Mutations in an antibody Fv modelled against the RNA polymerase delta subunit

The binder covered a largely helical surface and a neighboring strand and loop on the HTH HARE-type domain of the probable DNA-directed RNA polymerase subunit delta from Pediococcus pentosaceus. All structures and binding effects described here were computed, and none was measured.

Target sequence: LSMIEVAHAILAKSGEPMAFVDLANAVQSYLDKTDEEFRNRLSQFYTDLNVDGSFISLGENTWGLRTW

Starting Fv sequence: VH: QLQLQESGPGLVKPSETLTLTCTVSGGSISDRDYMWVWIRQPPGKGLEWIGHIIGTENTNYNPSLKSRVTVSVDTSKNQFSLKLNSVAATDTALYYCARLNLEDLNLENFIWGQGTLVTVSS VL: QSALTQPASVSGSPGQSITISCTGTSSDVGYYIDVSWYQQHPGKAPELMIYKDSERPSGVSDRFSGSKSGNTASLTISGLQAEDEADYYCSSFNLLMFQVFGGGTKLTVL

In silico complex, binder last:
Amino acid sequence: LSMIEVAHAILAKSGEPMAFVDLANAVQSYLDKTDEEFRNRLSQFYTDLNVDGSFISLGENTWGLRTW
Amino acid sequence: QLQLQESGPGLVKPSETLTLTCTVSGGSISDRDYMWVWIRQPPGKGLEWIGHIIGTENTNYNPSLKSRVTVSVDTSKNQFSLKLNSVAATDTALYYCARLNLEDLNLENFIWGQGTLVTVSS
Amino acid sequence: QSALTQPASVSGSPGQSITISCTGTSSDVGYYIDVSWYQQHPGKAPELMIYKDSERPSGVSDRFSGSKSGNTASLTISGLQAEDEADYYCSSFNLLMFQVFGGGTKLTVL
Repeated sequence: LSMIEVAHAILAKSGEPMAFVDLANAVQSYLDKTDEEFRNRLSQFYTDLNVDGSFISLGENTWGLRTW
Repeated sequence: QLQLQESGPGLVKPSETLTLTCTVSGGSISDRDYMWVWIRQPPGKGLEWIGHIIGTENTNYNPSLKSRVTVSVDTSKNQFSLKLNSVAATDTALYYCARLNLEDLNLENFIWGQGTLVTVSS
Repeated sequence: QSALTQPASVSGSPGQSITISCTGTSSDVGYYIDVSWYQQHPGKAPELMIYKDSERPSGVSDRFSGSKSGNTASLTISGLQAEDEADYYCSSFNLLMFQVFGGGTKLTVL
């Protein structure tokens, strides 16, 4: 599973918006990434949230699903 | 070739609203691959990020300016704009619009506009 | 003031090495944050010199190097030349994805 696919599932299950840092940490934990692996992927994860059509920023880097 | 051009008043009176527009050619303003940025530099001083927009709706603003700033997009004109309310002399600066490719975010290699000087004076 | 703290000025003689520091919170410059450095000559837009703490873009001299320890990033310029005289800024996107800049450092080559 990709980071973006895991993020979608996390938000869908929670049903509540999440701050970027909290969402990223939850994704790291689910995928069992080392801190170094995660550091190298964090900016790409931010990019993917923005370019994917399923996510919407609710301000102050807080994320939800567009279908909400 | 991508080009960014700032336009707007060079002189604004204190307490008024500054509006600047950046016209983008050679690319689409609504493309979510890009971040559209306003940065300013007071004369003889350092760079200050004002805010940005990704696509047409995802904005972030410098916390020190957040209460006074709005960044917006006009897709029909392929432009993005800065509004800064209640300006003071400390808002005198060279204002840049810029683009950052989100796939190169950790590179932070902006494509800069020409810059436009805005003076706040009565 | 600026979220990232840099010295206001540094100077060196041709051929010497100098280092410019950039200090902030862990959210602005810590382990998870990539720091960039820009060079700005008078009247020109900034040019990227270092990204990801220590990487050089193509075309940037290997006299420019970057490093980071704790919450302090450093730009080192070796073999100083007259054309290195400029303003230097550190920058990052912080953990909240706000862009932050240092206050800038004026480098004088004497």

Numbering is sequential along each chain and follows no antibody scheme. Binder residues are marked heavy or light; all others belong to the target.

The first variant, heavy Arg32Ser + heavy Glu57Gly + heavy Glu103Asp, gave a predicted loss against the starting design. Heavy Arg32 had rested against Asn50 and Val51, close to the like charge of Arg66, while heavy Glu57 formed a salt bridge with Arg66 and heavy Glu103 grazed Thr47. Shortening all three may have cost contact, but the variant could not be placed reliably.

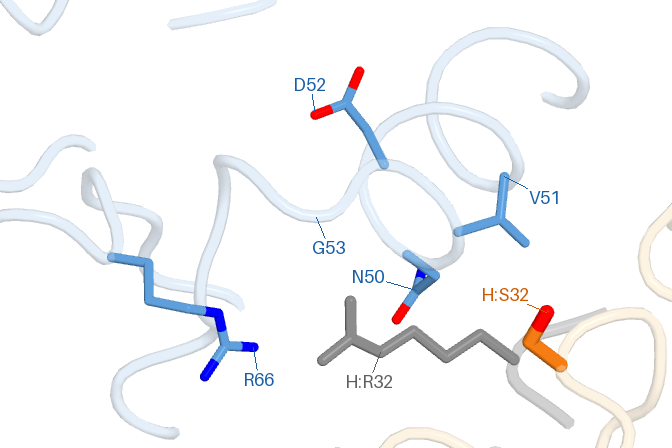
Heavy Arg32Ser is shown near Asn50, Val51 and Arg66, with the old side chain gray, the new one orange and target residues blue. In every panel, a dashed line is a polar contact in that particular model; only those that persist from model to model count as bonds in the text.

Light Tyr31Arg + light Tyr32Asp left the prediction about level and was not kept. Light Arg31 turned a glancing contact with Glu36 into packing and a salt bridge, and light Asp32 lay against Arg39 as the tyrosine had. Complementary charges thus brought no net benefit here.

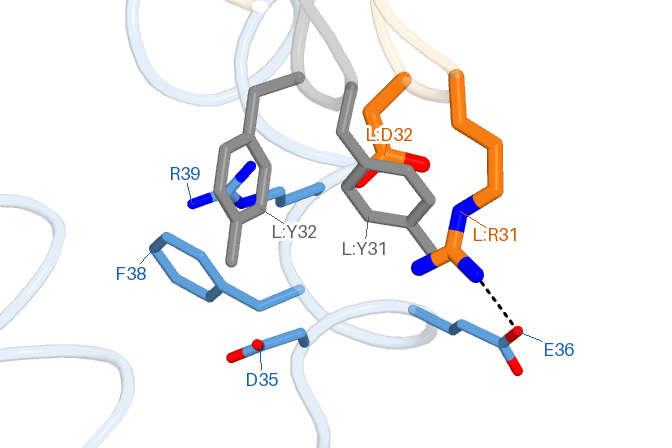
Light Tyr31Arg and light Tyr32Asp are drawn with Asp35, Glu36 and Arg39.

The calculation disfavored heavy Arg32Thr + heavy His52Ala. The mutations removed the arginine lying against Asn50 and Val51 and a CDR-H2 histidine that brushed Tyr46. With no dependable model of the complex, neither could be singled out.

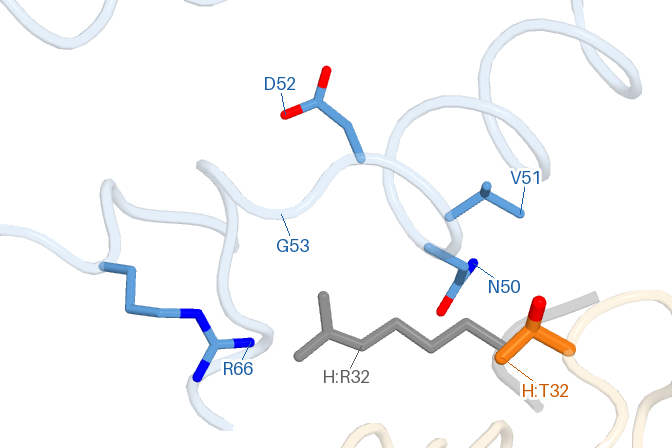
Heavy Arg32Thr appears beside Asn50, Val51 and Arg66.

Light Tyr31Glu + light Met97Ile produced a predicted loss. Light Tyr31 had skimmed Glu36, and light Met97 in CDR-L3 had packed against Tyr46. Glutamate may have repelled Glu36, or branched isoleucine may have fitted less well than flexible methionine, though the new arrangement was uncertain.

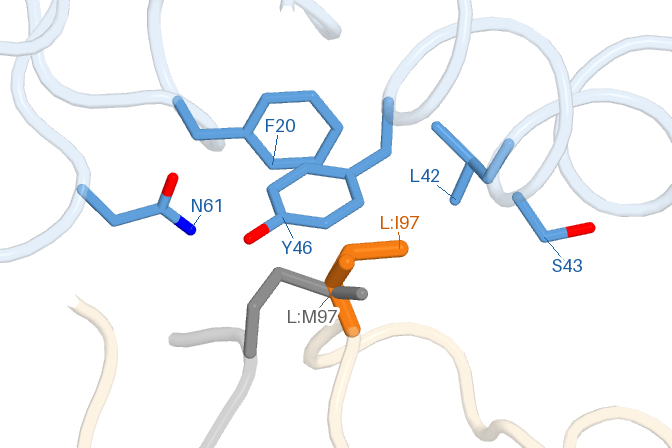
Light Met97Ile is shown with Phe20, Leu42 and Tyr46.

Heavy Gly55Ala + heavy Leu100Asn was disfavored by the calculation. Neither original residue touched the target consistently, and no reliable placement emerged, so contacts did not explain the result. The shapes of CDR-H2 or CDR-H3 may have been disturbed.

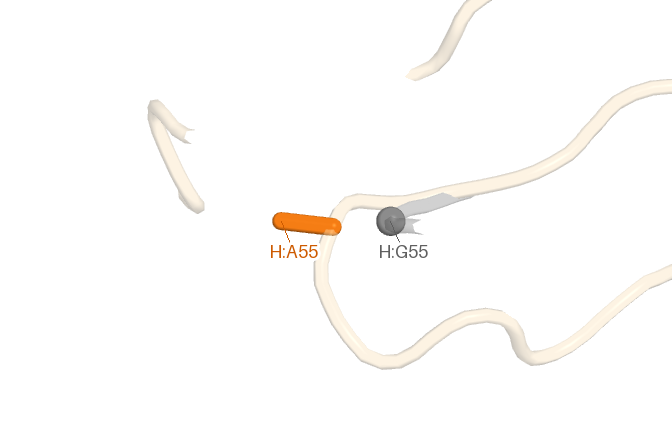
Heavy Gly55Ala is shown with no target residue near enough to draw.

A predicted loss followed heavy Glu57Gly + heavy Asn106Phe. Glycine could not keep the salt bridge to Arg66, and phenylalanine put a large ring where asparagine had just reached Ser43. The binding geometry was unresolved, leaving the cause open.

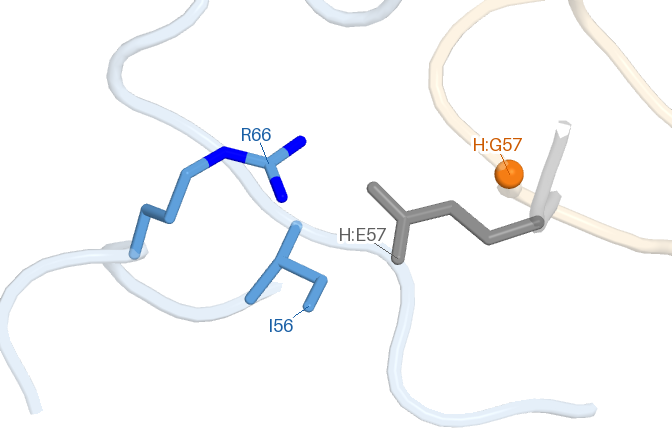
Heavy Glu57Gly is drawn with Ile56 and Arg66.

Heavy Ile54Val + light Ile33Leu gave a predicted gain and replaced the starting design as the running best. Heavy Ile54 had packed against Tyr46 and Asn50; the smaller valine kept only Asn50. Light Leu33 brushed Arg39, where isoleucine had made no steady contact. Elsewhere, heavy Leu102 gained packing against Tyr46, heavy Leu105 against Ser43 and heavy Asn60 against Asn61, while heavy Arg32 left Asn50. The two conservative changes may have let neighboring loops settle closer.

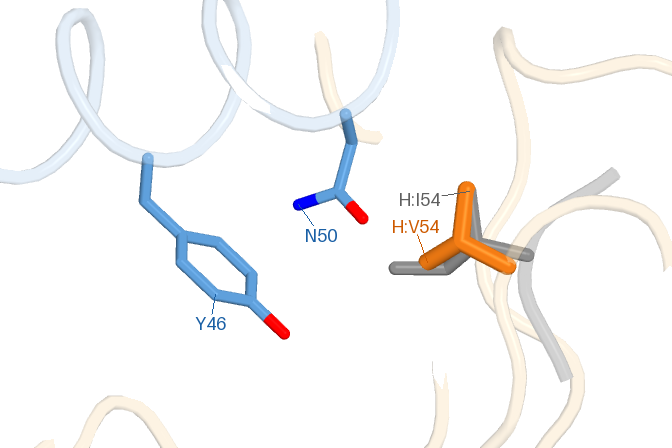
Heavy Ile54Val appears next to Tyr46 and Asn50.

Against this running best, the calculation disfavored heavy Leu102Ser + heavy Leu105Met. In CDR-H3, heavy Leu102 had covered Tyr46, Thr47 and Asn50, with a backbone hydrogen bond to Thr47, and heavy Leu105 had met Ser43. Serine probably offered too little nonpolar surface, although no trustworthy structure was available to confirm this.

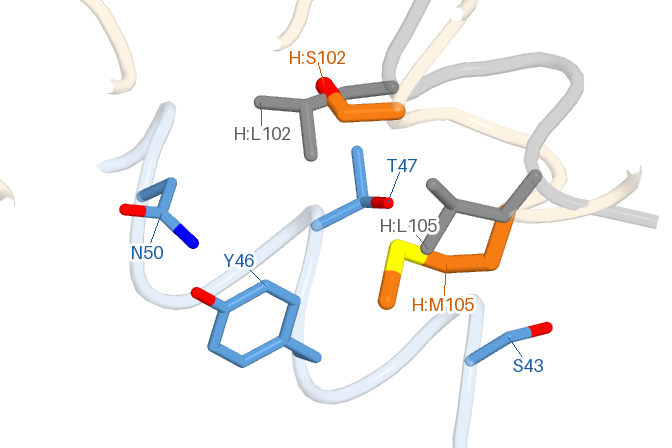
Heavy Leu102Ser and heavy Leu105Met are shown with Ser43, Tyr46, Thr47 and Asn50.

Heavy Met35Ile + heavy Glu57Gly + light Leu96Ala was favored by the calculation and carried forward. Heavy residue 35 still only grazed Tyr46, and light residue 96 kept its backbone hydrogen bond to Asn61. Heavy Gly57 gave up packing against Ile56 and the Arg66 salt bridge, but heavy Arg32 also no longer sat near Arg66. New hydrogen bonds joined heavy Asn58 to Tyr46 and heavy Thr59 to the backbone of Glu60 and Asn61. Glycine may have freed CDR-H2 to make them, yet it had also appeared in two losing variants, so any benefit probably depended on context.

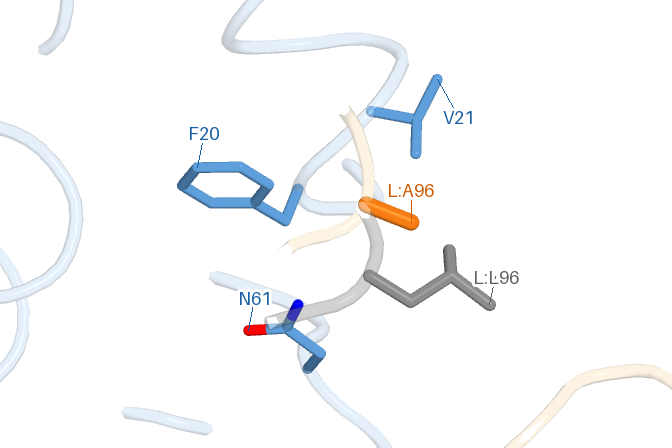
Light Leu96Ala is drawn with Phe20, Val21 and Asn61.

Heavy His52Phe + heavy Val54Tyr brought a large predicted loss. Heavy His52 had by then formed a hydrogen bond to Tyr46, which phenylalanine could not supply, and heavy Val54 had sat against Asn50. The lost bond and crowding by tyrosine were plausible causes, but the complex could not be modelled with confidence.

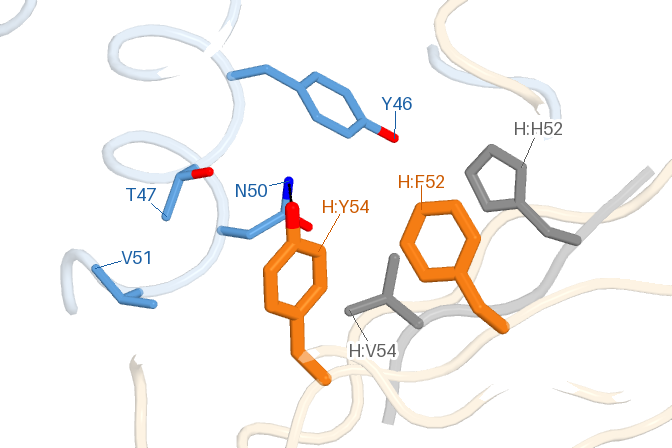
Heavy His52Phe and heavy Val54Tyr appear with Tyr46, Thr47, Asn50 and Val51.

Heavy Asn101Leu + light Tyr31Arg brought a large predicted gain and became the running best. Neither position held a steady target contact before or after. Elsewhere, heavy Val54 gained packing against Tyr46, and heavy Asn58 exchanged a hydrogen bond to Asn50 for one to the Asn61 backbone. The effect was presumably indirect, perhaps through loop conformation, and could not be assigned to either mutation alone.

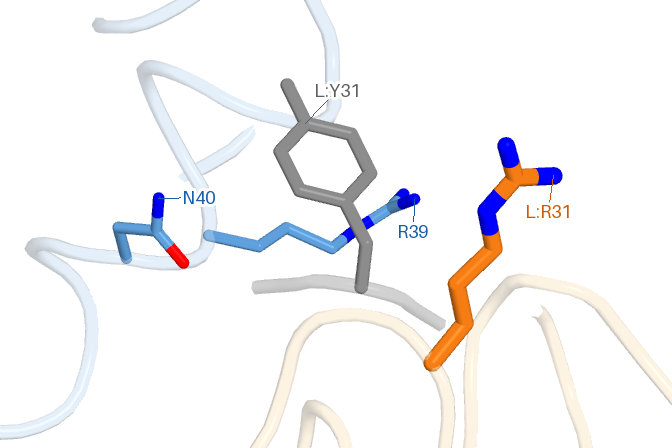
Light Tyr31Arg is shown with Arg39 and Asn40.

The calculation strongly disfavored heavy Val54Trp + heavy Asn60Asp + light Tyr32Leu. Tryptophan kept valine's contacts, reached Thr47 and Val51, and hydrogen-bonded to Asn50, while heavy Asp60 stayed against Asn61 and bonded to Tyr46. However, light Leu32 lost the tyrosine's packing across Asp35, Glu36 and Arg39. The binder also shifted, breaking hydrogen bonds from heavy Thr56 to Asn50 and from heavy Asn58 to Tyr46 and Ser57. The added contacts apparently did not repay that disruption.

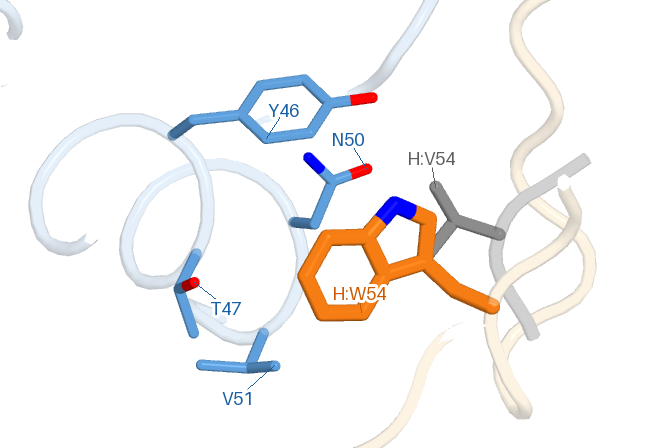
Heavy Val54Trp is drawn with Tyr46, Thr47, Asn50 and Val51.

Heavy Thr56Asn + heavy Leu105Met was about neutral in the calculation and was not retained. Heavy Asn56 kept the bond to the Asn50 backbone and added packing and hydrogen bonding to that residue. Methionine covered Ser43 and Tyr46 as leucine had, suggesting that either nonpolar side chain could serve.

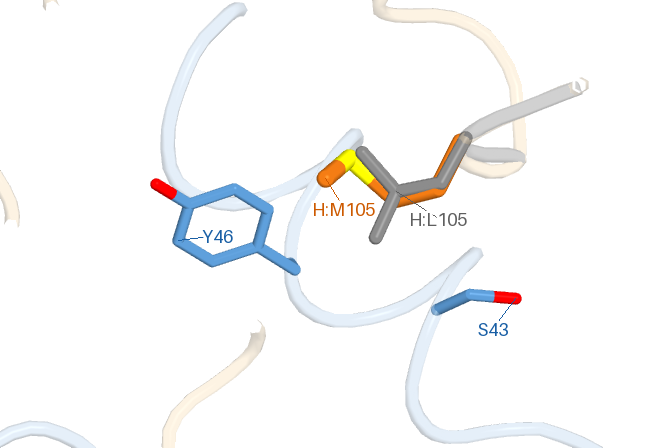
Heavy Leu105Met appears beside Ser43 and Tyr46.

With heavy Leu102Val + heavy Asp104Phe came a large predicted loss. The shorter valine held Thr47 but no longer reached Tyr46 or Asn50. Phenylalanine packed against Tyr46, replacing the aspartate's hydrogen bonds with Ser43, Gln44 and Thr47. Heavy Val54 and heavy Leu105 lost Tyr46, and heavy Glu103 lost Gln44. An aromatic contact seemed a poor substitute for this polar network and the packing around it.

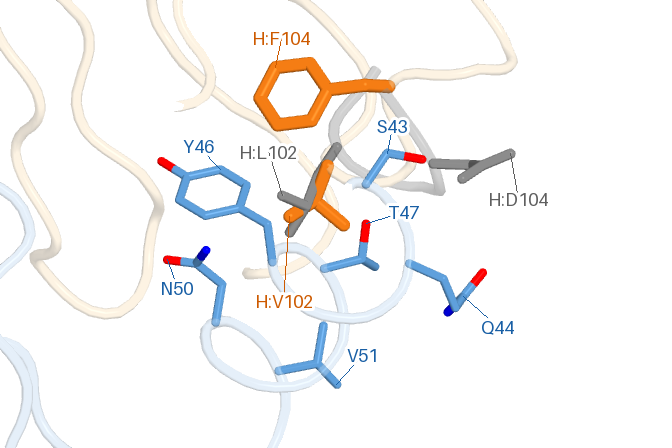
Heavy Leu102Val and heavy Asp104Phe are shown with Ser43, Gln44, Tyr46, Thr47 and Asn50.

Heavy Leu102Gln + heavy Glu103Asn + light Asp28Gln was strongly disfavored by the calculation. Heavy Gln102 kept Thr47 and hydrogen-bonded to Asn50 but gave up leucine's packing against Tyr46 and Asn50. Heavy Asn103 traded the Gln44 bond for backbone bonds to Ser43 and Thr47, light Gln28 lost the salt bridge to Arg39, and heavy Thr59 released Glu60. Lost packing and lost charge pairing may both have contributed.

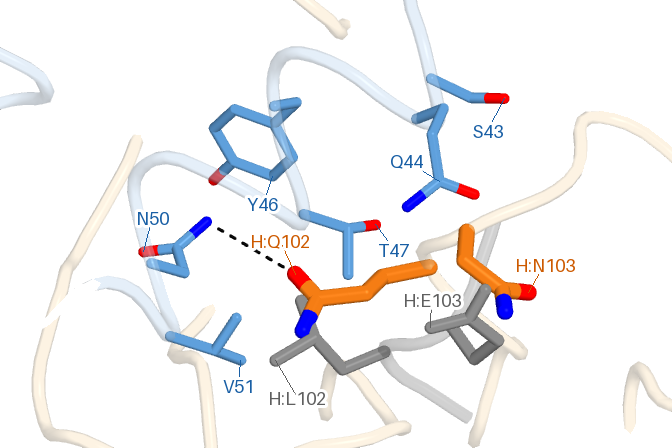
Heavy Leu102Gln and heavy Glu103Asn are drawn with Ser43, Gln44, Tyr46, Thr47 and Asn50.

The best design overall carried heavy Met35Ile + heavy Ile54Val + heavy Glu57Gly + heavy Asn101Leu + light Tyr31Arg + light Ile33Leu + light Leu96Ala. It showed a large predicted gain over the start, with a confidently modelled interface.

Final Fv sequence: VH: QLQLQESGPGLVKPSETLTLTCTVSGGSISDRDYIWVWIRQPPGKGLEWIGHIVGTGNTNYNPSLKSRVTVSVDTSKNQFSLKLNSVAATDTALYYCARLLLEDLNLENFIWGQGTLVTVSS VL: QSALTQPASVSGSPGQSITISCTGTSSDVGRYLDVSWYQQHPGKAPELMIYKDSERPSGVSDRFSGSKSGNTASLTISGLQAEDEADYYCSSFNLAMFQVFGGGTKLTVL

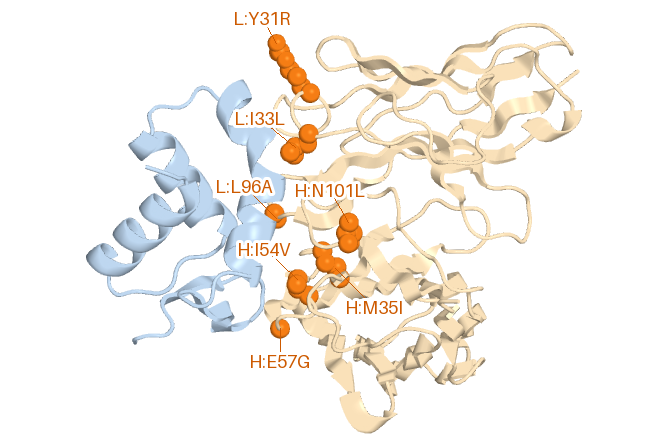
The whole final complex is shown with the target pale blue, the binder pale orange and the mutated side chains as orange spheres.

For this target, the predictions favored moderately sized nonpolar side chains around Tyr46 and its helical neighbors: heavy Val54, heavy Leu102, light Met97, and leucine or methionine at heavy 105. Polar partners surrounded that packing. Heavy His52 and heavy Asn58 bonded to Tyr46, heavy Glu103 and heavy Asp104 engaged the Ser43, Gln44 and Thr47 patch, and heavy residues 58 to 60 held the Glu60 and Asn61 loop, partly through backbone bonds. Arg39 was met by acidic light Asp28 and aromatic light Tyr32, whereas the Arg66 salt bridge was dispensable in the favored combination.

The predictions disfavored variants with a large aromatic at heavy 54, a shorter or polar residue at heavy 102, phenylalanine at heavy 52 or 104, or lost light-chain contacts with Arg39. Every variant combined mutations, so these preferences remained inferences. The predicted gains accompanied new contacts at neighboring positions more than at the mutated side chains themselves.